A histidine projecting from one of the target's helices marks this site, with greasy side chains on one flank and charged ones on the other. The target is a TetR-like C-terminal domain-containing protein from Streptosporangiaceae, and the binder is a nanobody. All structures and outcomes here are model predictions, untested by experiment.

Target sequence: MPDRIAGWERLFDHVDRHHRLYAALLGRRGDPSFSARLREHCVELARDRLRNVRDHNASDTGQEMPPGELELVFAANLTLTAIIWWLEQHRPLPARQMAEAVVRFATQGYFGALSLDVLPPRP

Starting nanobody: QVQLQESGGGLVQAGGSLRLSCAASERINGNYFVGWFRQAPGREREFLAQIKWKDGETYYAESVKDRTTISRDNAKNTVYLEMNNLNADDTGIYFCAALRVTMDGGFEFELYWGQGTQVTVSS

Computed backbone of the complex, before any changes:
């Protein structure tokens, strides 16, 4: 099976191996402007990727804020929030469990990831 | 793989200045944050300053920003740290670090450290 978790696990494994550094950079004692700039960079990376995909698939509409900008902001912030929370809690879960949680939110959404399938169907 | 080499350390008089260089073995592109850390004996590594390579923005730890300058020579792939008005608390090993942040399916962090250069501040 393709392992959608493997890339995220590599990220959390990396942060785990260097946790004292990342806690110093991103944690409560870190420089808030570093985490803000990292977030901005991550959003820009995601935006560039989305733009390239759309250029290959769509006409040149030139629309100013394409659909998905909010989702890109969510993706960058999900990643950083997960890392920061994990570091602040002194890494209470293994890297693989962190990766599984992120992938679950990314693929199933809030209700799916929490097993809250009691949300009524839309009319 | 980026390799980083610091130089310029040594013995410095209290009240003096340090000027360190960090040369990168490969071209540094816009996906990098490059900066300086230090480690005093018996303490954790401490963030000092960094440059976001894409736009050249600089960021400083609050504790040293009044007397510290980070700069770069983009053509030489080199980052510099200048710190003035040194005291004994500035003694330690100074490390150059490069963090590469990219997106390939997900966000990917790669962290590279130099070997460090000793700075000793004497009275």
């Amino acid at each position: 099976m393709p392992d959608r978790i493997a890339g995220w696990e590599r990220l959390f494994d990396h942060v785990d191996r260097h946790h004292r550094l990342y806690a110093a950079l991103l944690g409560r004692r870190g420089d808030p402007s570093f985490s803000a700039r990292l977030r901005e960079h991550c959003v820009e990376l995601a935006r560039d990727r989305l733009r390239n995909v759309r250029d290959h698939n769509a006409s040149d509409t030139g629309q100013e804020m394409p659909p998905g900008e909010l989702e890109l902001v969510f993706a960058a912030n999900l990643t950083l929030t997960a890392i920061i929370w994990w570091l602040e809690q002194h890494r209470p879960l293994p890297a693989r469990q962190m990766a599984e949680a992120v992938v679950r939110f990314a693929t199933q959404g809030y209700f799916g990831a929490l097993s809250l399938d009691v949300l009524p169907p839309r009319p | 793989q980026v390799q980083l080499q610091e130089s310029g350390g040594g013995l410095v008089q209290a009240g003096g200045s340090l000027r360190l260089s960090c040369a990168a073995s490969e071209r540094i592109n816009g996906n990098y944050f490059v900066g300086w850390f230090r480690q005093a004996p018996g303490r954790e590594r401490e963030f000092l300053a960094q440059i976001k390579w894409k736009d050249g923005e600089t960021y400083y730890a609050e504790s040293v920003k009044d007397r510290t300058t980070i700069s770069r020579d983009n053509a030489k792939n080199t980052v510099y740290l200048e710190m003035n008005n040194l005291n004994a608390d500035d003694t330690g090993i100074y490390f150059c670090a490069a963090l590469r942040v990219t997106m390939d399916g997900g966000f990917e962090f790669e962290l590279y450290w130099g070997q460090g250069t000793q700075v000793t501040v004497s009275s």

Numbering runs sequentially along each chain, not by an antibody scheme. The histidine is target His41, and it initially meets the binder's CDR1 and CDR3 loops.

## Trial 1: Tyr59Arg and Leu111Gly

Binder Tyr59, in CDR2, hydrogen-bonds to target Arg37, while Leu111, in CDR3, rests against target His18 and Leu21. If both substitutions are made, the binder is predicted to bind about equally well, so the start remains the working design.

Arg59 hydrogen-bonds to target Ser33 but sits near the like-charged Arg37. The Gly111 backbone bonds to target His14 and Tyr22, so gains may offset losses.

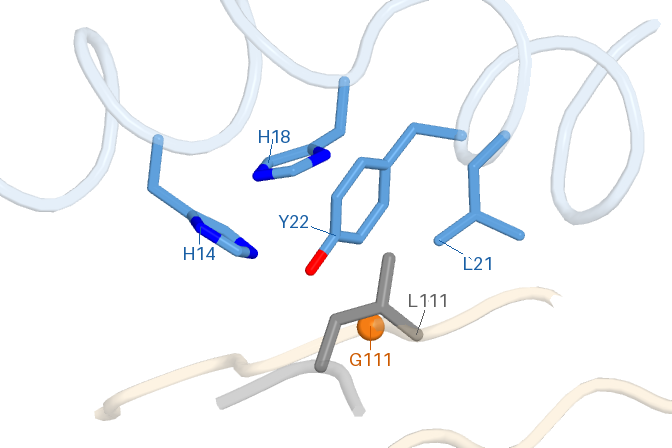
Leu111Gly, with the old side chain gray, the new residue orange, and target His14, His18, Leu21 and Tyr22 blue. Each close-up shows one of several predicted models, with close polar atoms joined by dashes; a bond that most other predictions lack is treated as absent in the text.

## Trial 2: Leu111Ile

This substitution moves the branch point of the side chain touching target His18 and Leu21. It is expected to leave affinity essentially intact and is not kept. Isoleucine meets the same partners, which probably explains the tie.

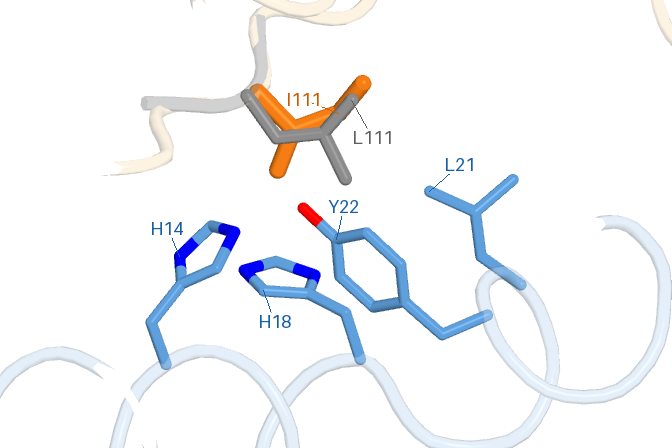
Leu111Ile beside target His14, His18, Leu21 and Tyr22.

## Trial 3: Leu111Phe

An aromatic ring now replaces the leucine beside target His18 and Leu21. Binding-wise, the variant is predicted to be improved, and it becomes the working design.

Phe111 lies against target Leu21, Tyr22 and Leu25. The larger side chain may cover this hydrophobic patch better, though contacts also shift elsewhere.

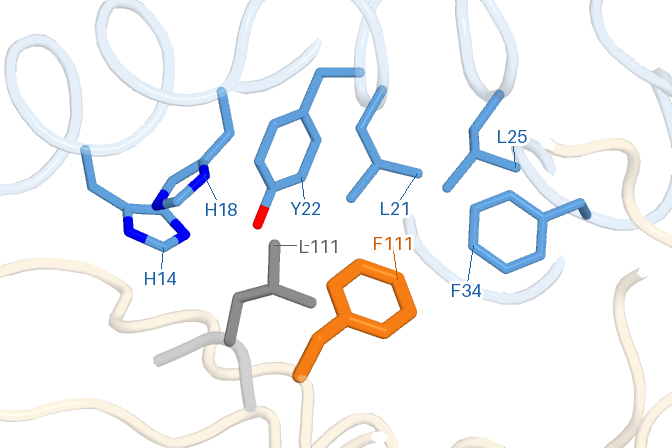
Leu111Phe with target His18, Leu21, Tyr22 and Leu25.

## Trial 4: Lys54Ala, Tyr59Arg and Phe109Tyr

In CDR2, Lys54 forms a salt bridge with target Glu44, and Tyr59 leans on target Arg37. In CDR3, Phe109 nestles among target Leu11, Tyr22, Leu38 and Cys42. With these substitutions, the binder is predicted to bind far worse.

No reliable complex emerges. A lost salt bridge, charge repulsion and a hydroxyl in greasy surroundings could each contribute.

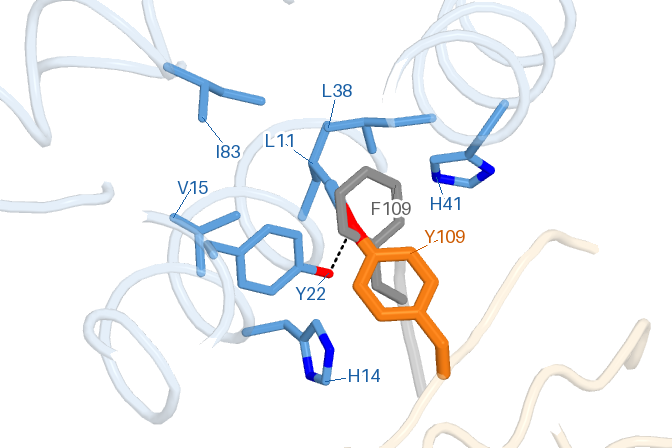
Phe109Tyr among target Leu11, His14, Tyr22, Leu38 and Ile83.

## Trial 5: Leu99Ile, Phe107Asn and Phe109Val

All three positions lie in CDR3. Leu99 touches target Phe34, Phe107 meets target Cys42, Leu45 and Thr79, and Phe109 sits by target Leu11 and Tyr22. The combination is expected to lower affinity sharply.

The variant cannot be placed with confidence. Removing two rings plausibly strips away much of the loop's hydrophobic contact, but no single substitution can be blamed.

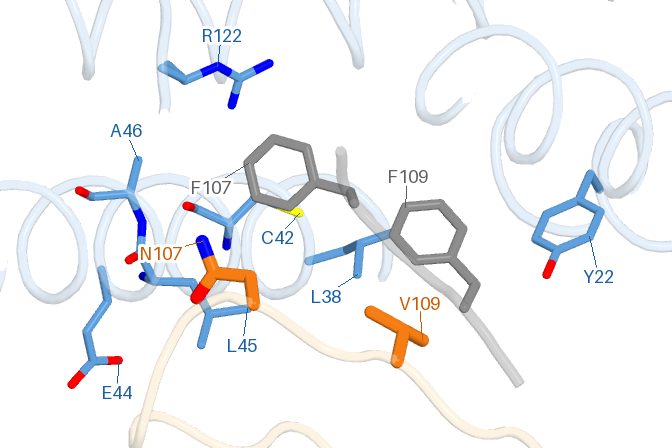
Phe109Val and Phe107Asn laid onto the working design's pose, near target Tyr22, Leu38, Cys42 and Leu45.

## Trial 6: Tyr59Asn and Phe109Tyr

Binder Tyr59 contacts target Arg37, and Phe109 supplements its packing with a backbone hydrogen bond to target His14. In predicted binding, this variant is severely impaired.

Asn59 turns to target Asp31 and Ser33. Tyr109 touches target Leu11, His14, Tyr22 and Ile83, but loses Leu38, Cys42 and the backbone bond. Its hydroxyl may suit this pocket poorly, consistent with trial 4, although both trials also remove Tyr59.

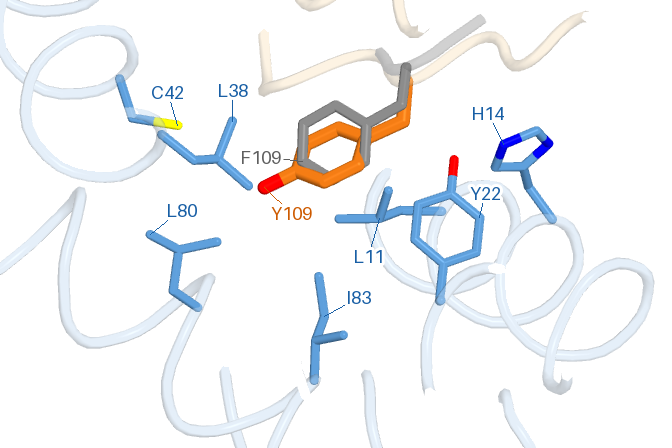
Phe109Tyr with target Leu11, His14, Tyr22, Leu38, Cys42 and Ile83.

## Trial 7: Lys52Tyr and Phe107Tyr

Lys52, in CDR2, pairs with target Glu44, while Phe107 lies against target Cys42, Leu45 and Thr79. If both become tyrosine, the binder is predicted to bind better. Both join the working design.

Tyr52 rests on target Arg37 and His41 and hydrogen-bonds to the histidine. Tyr107 keeps the old ring's partners, adds target Ala76 and bonds to the backbone of target Cys42. Either may drive the gain, since each combines ring packing with a polar partner.

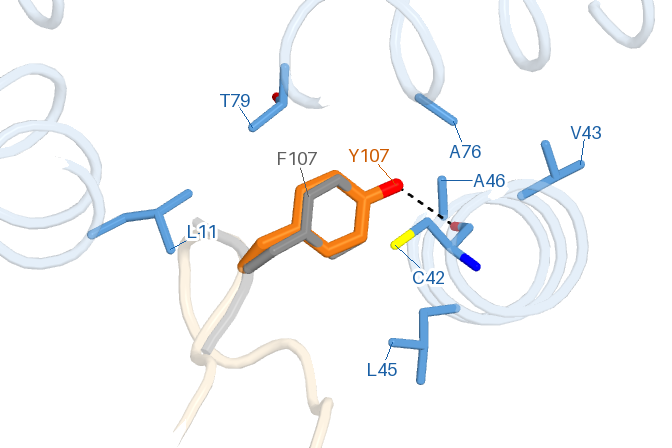
Phe107Tyr among target Cys42, Leu45, Ala76 and Thr79.

## Trial 8: Lys54Thr, Tyr59Asp and Asp104Trp

Binder Lys54 now only grazes target His41 and Glu44, and Asp104, in CDR3, brushes target Arg49. Tyr59 spreads across target Asp31, Ser33, Phe34 and Arg37. These substitutions are expected to lower affinity greatly.

The binding geometry is left uncertain. Asp59 would give up ring packing and might repel target Asp31, though the other changes could also matter.

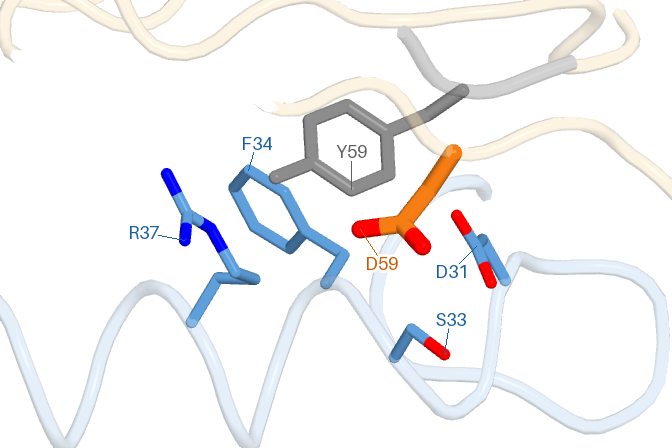
Tyr59Asp beside target Asp31, Ser33, Phe34 and Arg37.

## Trial 9: Phe33Met and Gly105Asp

Phe33, in CDR1, presses against target Phe34, Arg37 and Leu38, while Gly105, in CDR3, hardly reaches target Arg49. Binding-wise, the modelled variant is impaired.

Met33 contacts target Phe34, Leu38 and His41, and Asp105 finds no lasting partner. A flexible methionine may fit this surface less snugly than a flat ring, but this trial alone cannot separate the two changes.

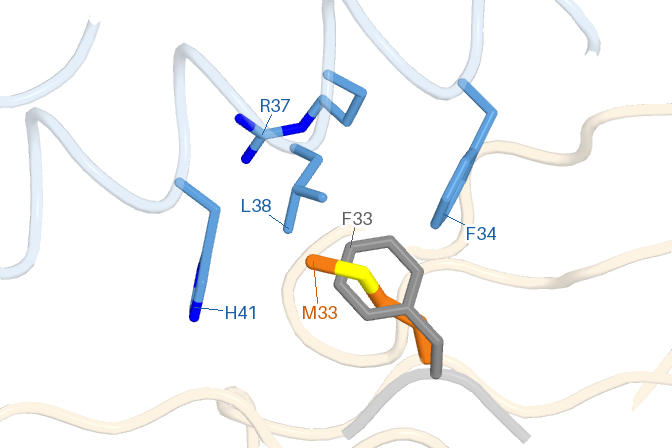
Phe33Met with target Phe34, Arg37, Leu38 and His41.

## Trial 10: Glu108Gly

Glu108, in CDR3, makes only glancing contact with target Arg10. If it becomes glycine, the binder is predicted to bind far worse.

Gly108 has no stable partner, and the contacts do not explain so large a loss. Glycine may loosen the loop between binder Tyr107 and Phe109.

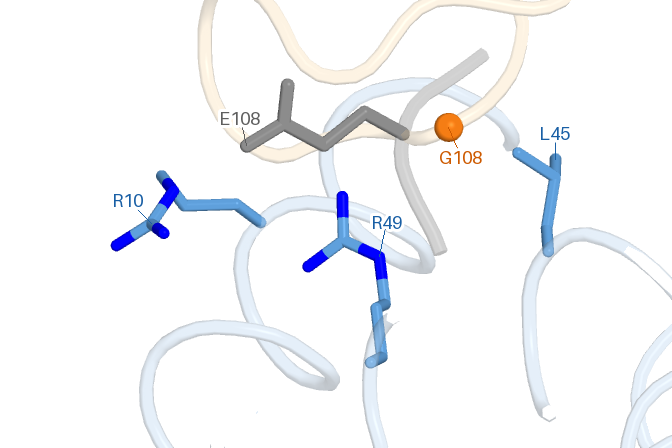
Glu108Gly with target Arg10, Leu45 and Arg49.

## Trial 11: Gly30Pro and Tyr59Ile

Gly30, in CDR1, skims target His41, and Tyr59 covers target Asp31, Ser33, Phe34 and Arg37. The pair is expected to leave affinity about the same and is not adopted.

Pro30 stays peripheral, while Ile59 retains all those partners except Asp31. A nonpolar side chain may therefore do much of the tyrosine's job.

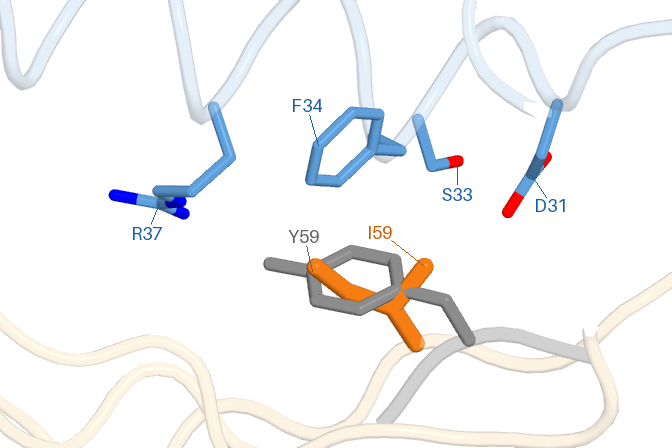
Tyr59Ile beside target Asp31, Ser33, Phe34 and Arg37.

## Trial 12: Gly105Asp

Binder Gly105, marginally touching target Arg49, now changes alone. Predicted binding is essentially unchanged, and the working design stands.

Asp105 merely brushes target Arg10. Its neutrality points to Phe33Met as the likelier cause of the loss in trial 9.

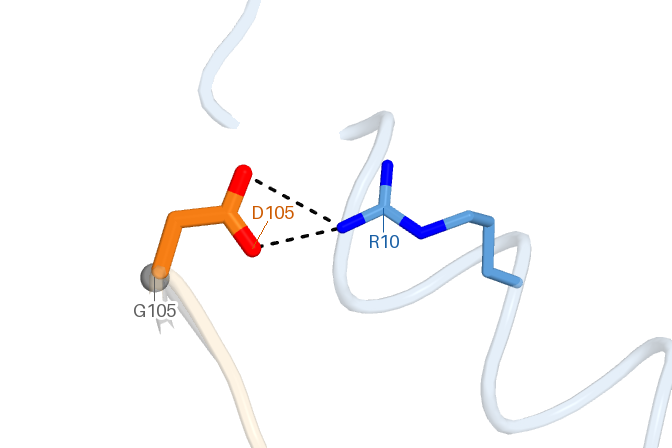
Gly105Asp near target Arg10.

## Trial 13: Lys54Met, Tyr59Asp and Thr102Phe

Binder Lys54 lightly touches target His41 and Glu44, Tyr59 covers the patch around target Phe34, and Thr102, in CDR3, grazes target Leu45. If all three change, the binder is predicted to bind much more weakly.

No dependable pose results. Tyr59Asp is again a suspect, but Lys54 is also replaced both times it appears.

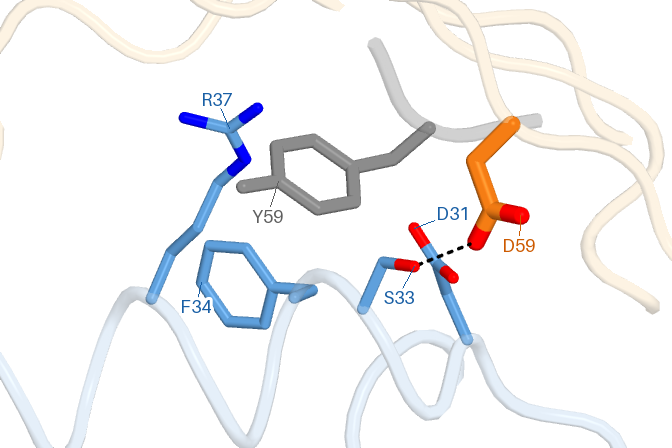
Tyr59Asp with target Asp31, Ser33, Phe34 and Arg37.

## Trial 14: Gly30Lys

Binder Gly30 scarcely contacts target His41. Lysine here is expected to leave affinity roughly intact and is not carried forward.

Lys30 forms salt bridges with target Glu44 and Asp48. Such pairs may gain little at an interface's edge, where water already satisfies the charges.

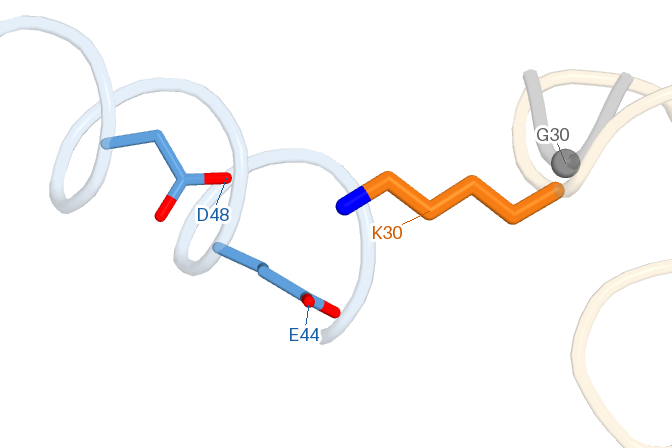
Gly30Lys with target Glu44 and Asp48.

## Trial 15: Tyr52Arg and Tyr107Arg

Binder Tyr52 lies on target Arg37 and His41, and Tyr107 sits among target Cys42, Leu45, Ala76 and Thr79. Binding-wise, the variant is predicted to be heavily impaired.

Its placement is unresolved. Arg52 might repel target Arg37, and Arg107 would bring charge into a largely nonpolar pocket.

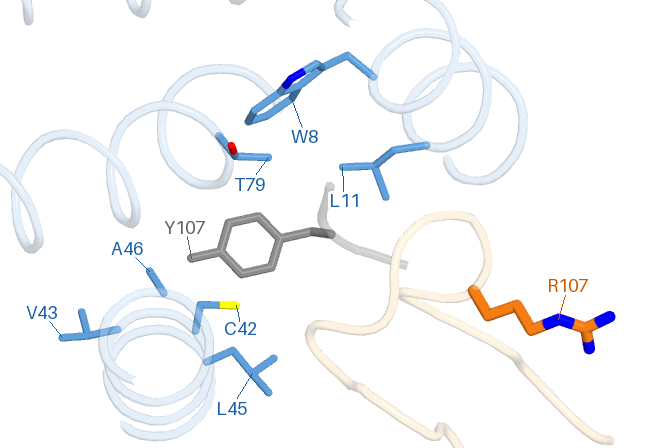
Tyr107Arg laid onto the working design's pose, near target Trp8, Cys42, Leu45 and Thr79.

## Trial 16: Gly30Ser, Gly106Ala and Phe111Ile

Binder Gly30 skims target His41, Gly106 in CDR3 has no consistent partner, and Phe111 now rests on target Tyr22. If these substitutions are made, the binder is predicted to bind better. All three are kept.

Ser30 remains peripheral, Ala106 meets target Gly7 and Trp8, and Ile111 contacts target His14, His18 and Leu21. Binder Tyr107 also reaches Trp8. The alanine methyl may add packing and steady the loop, but its contribution is not isolated.

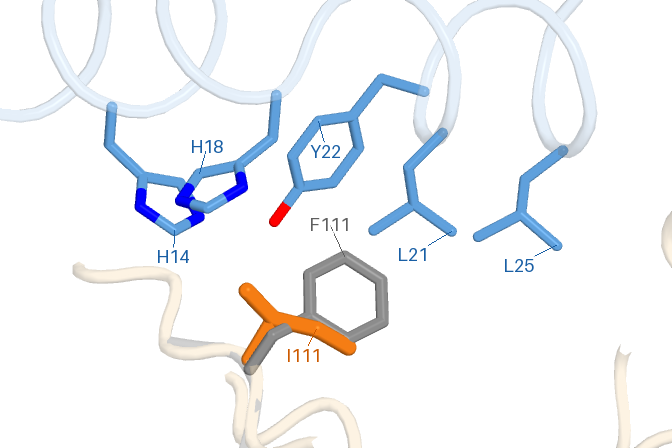
Phe111Ile among target His14, His18, Leu21, Tyr22 and Leu25.

## What the predictions favor

The best design comes from trial 16 and carries Gly30Ser, Lys52Tyr, Gly106Ala, Phe107Tyr and Leu111Ile relative to the start. Its predicted binding is far better than the start's, and its interface is modelled with confidence.

Final nanobody: QVQLQESGGGLVQAGGSLRLSCAASERINSNYFVGWFRQAPGREREFLAQIYWKDGETYYAESVKDRTTISRDNAKNTVYLEMNNLNADDTGIYFCAALRVTMDGAYEFEIYWGQGTQVTVSS

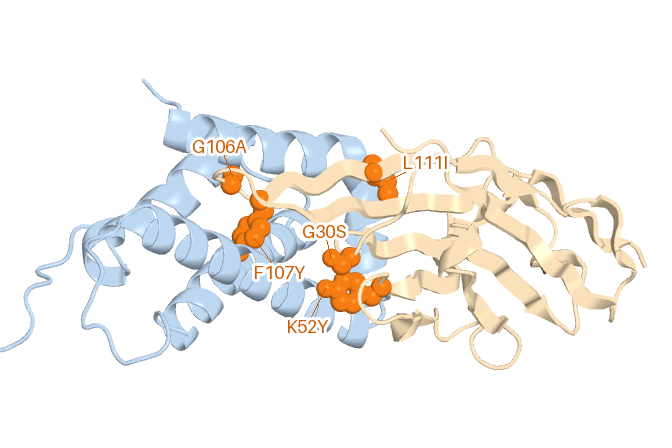
The final complex, with the target pale blue, the binder pale orange and side chains that differ from the start as orange spheres.

The predictions favor a hydrophobic CDR3 laid across the target's helices. Binder Phe109 sits by target Leu11, Tyr22 and Ile83, Tyr107 adds a hydrogen bond to its packing at target Cys42, and a small Ala106 meets target Trp8. Binder position 111 is more accommodating, accepting leucine, isoleucine or phenylalanine.

Along the target's stretch from Phe34 to His41, the models favor rings at binder positions 33 and 52, with tyrosine or isoleucine at 59. Added charges at peripheral positions 30 and 105 bring no predicted gain.

The predictions argue against glycine at 108 and probably methionine at 33. On the less certain evidence of combined substitutions, they also disfavor aspartate or asparagine at 59, arginine at 52, arginine or asparagine at 107, and tyrosine or valine in place of Phe109.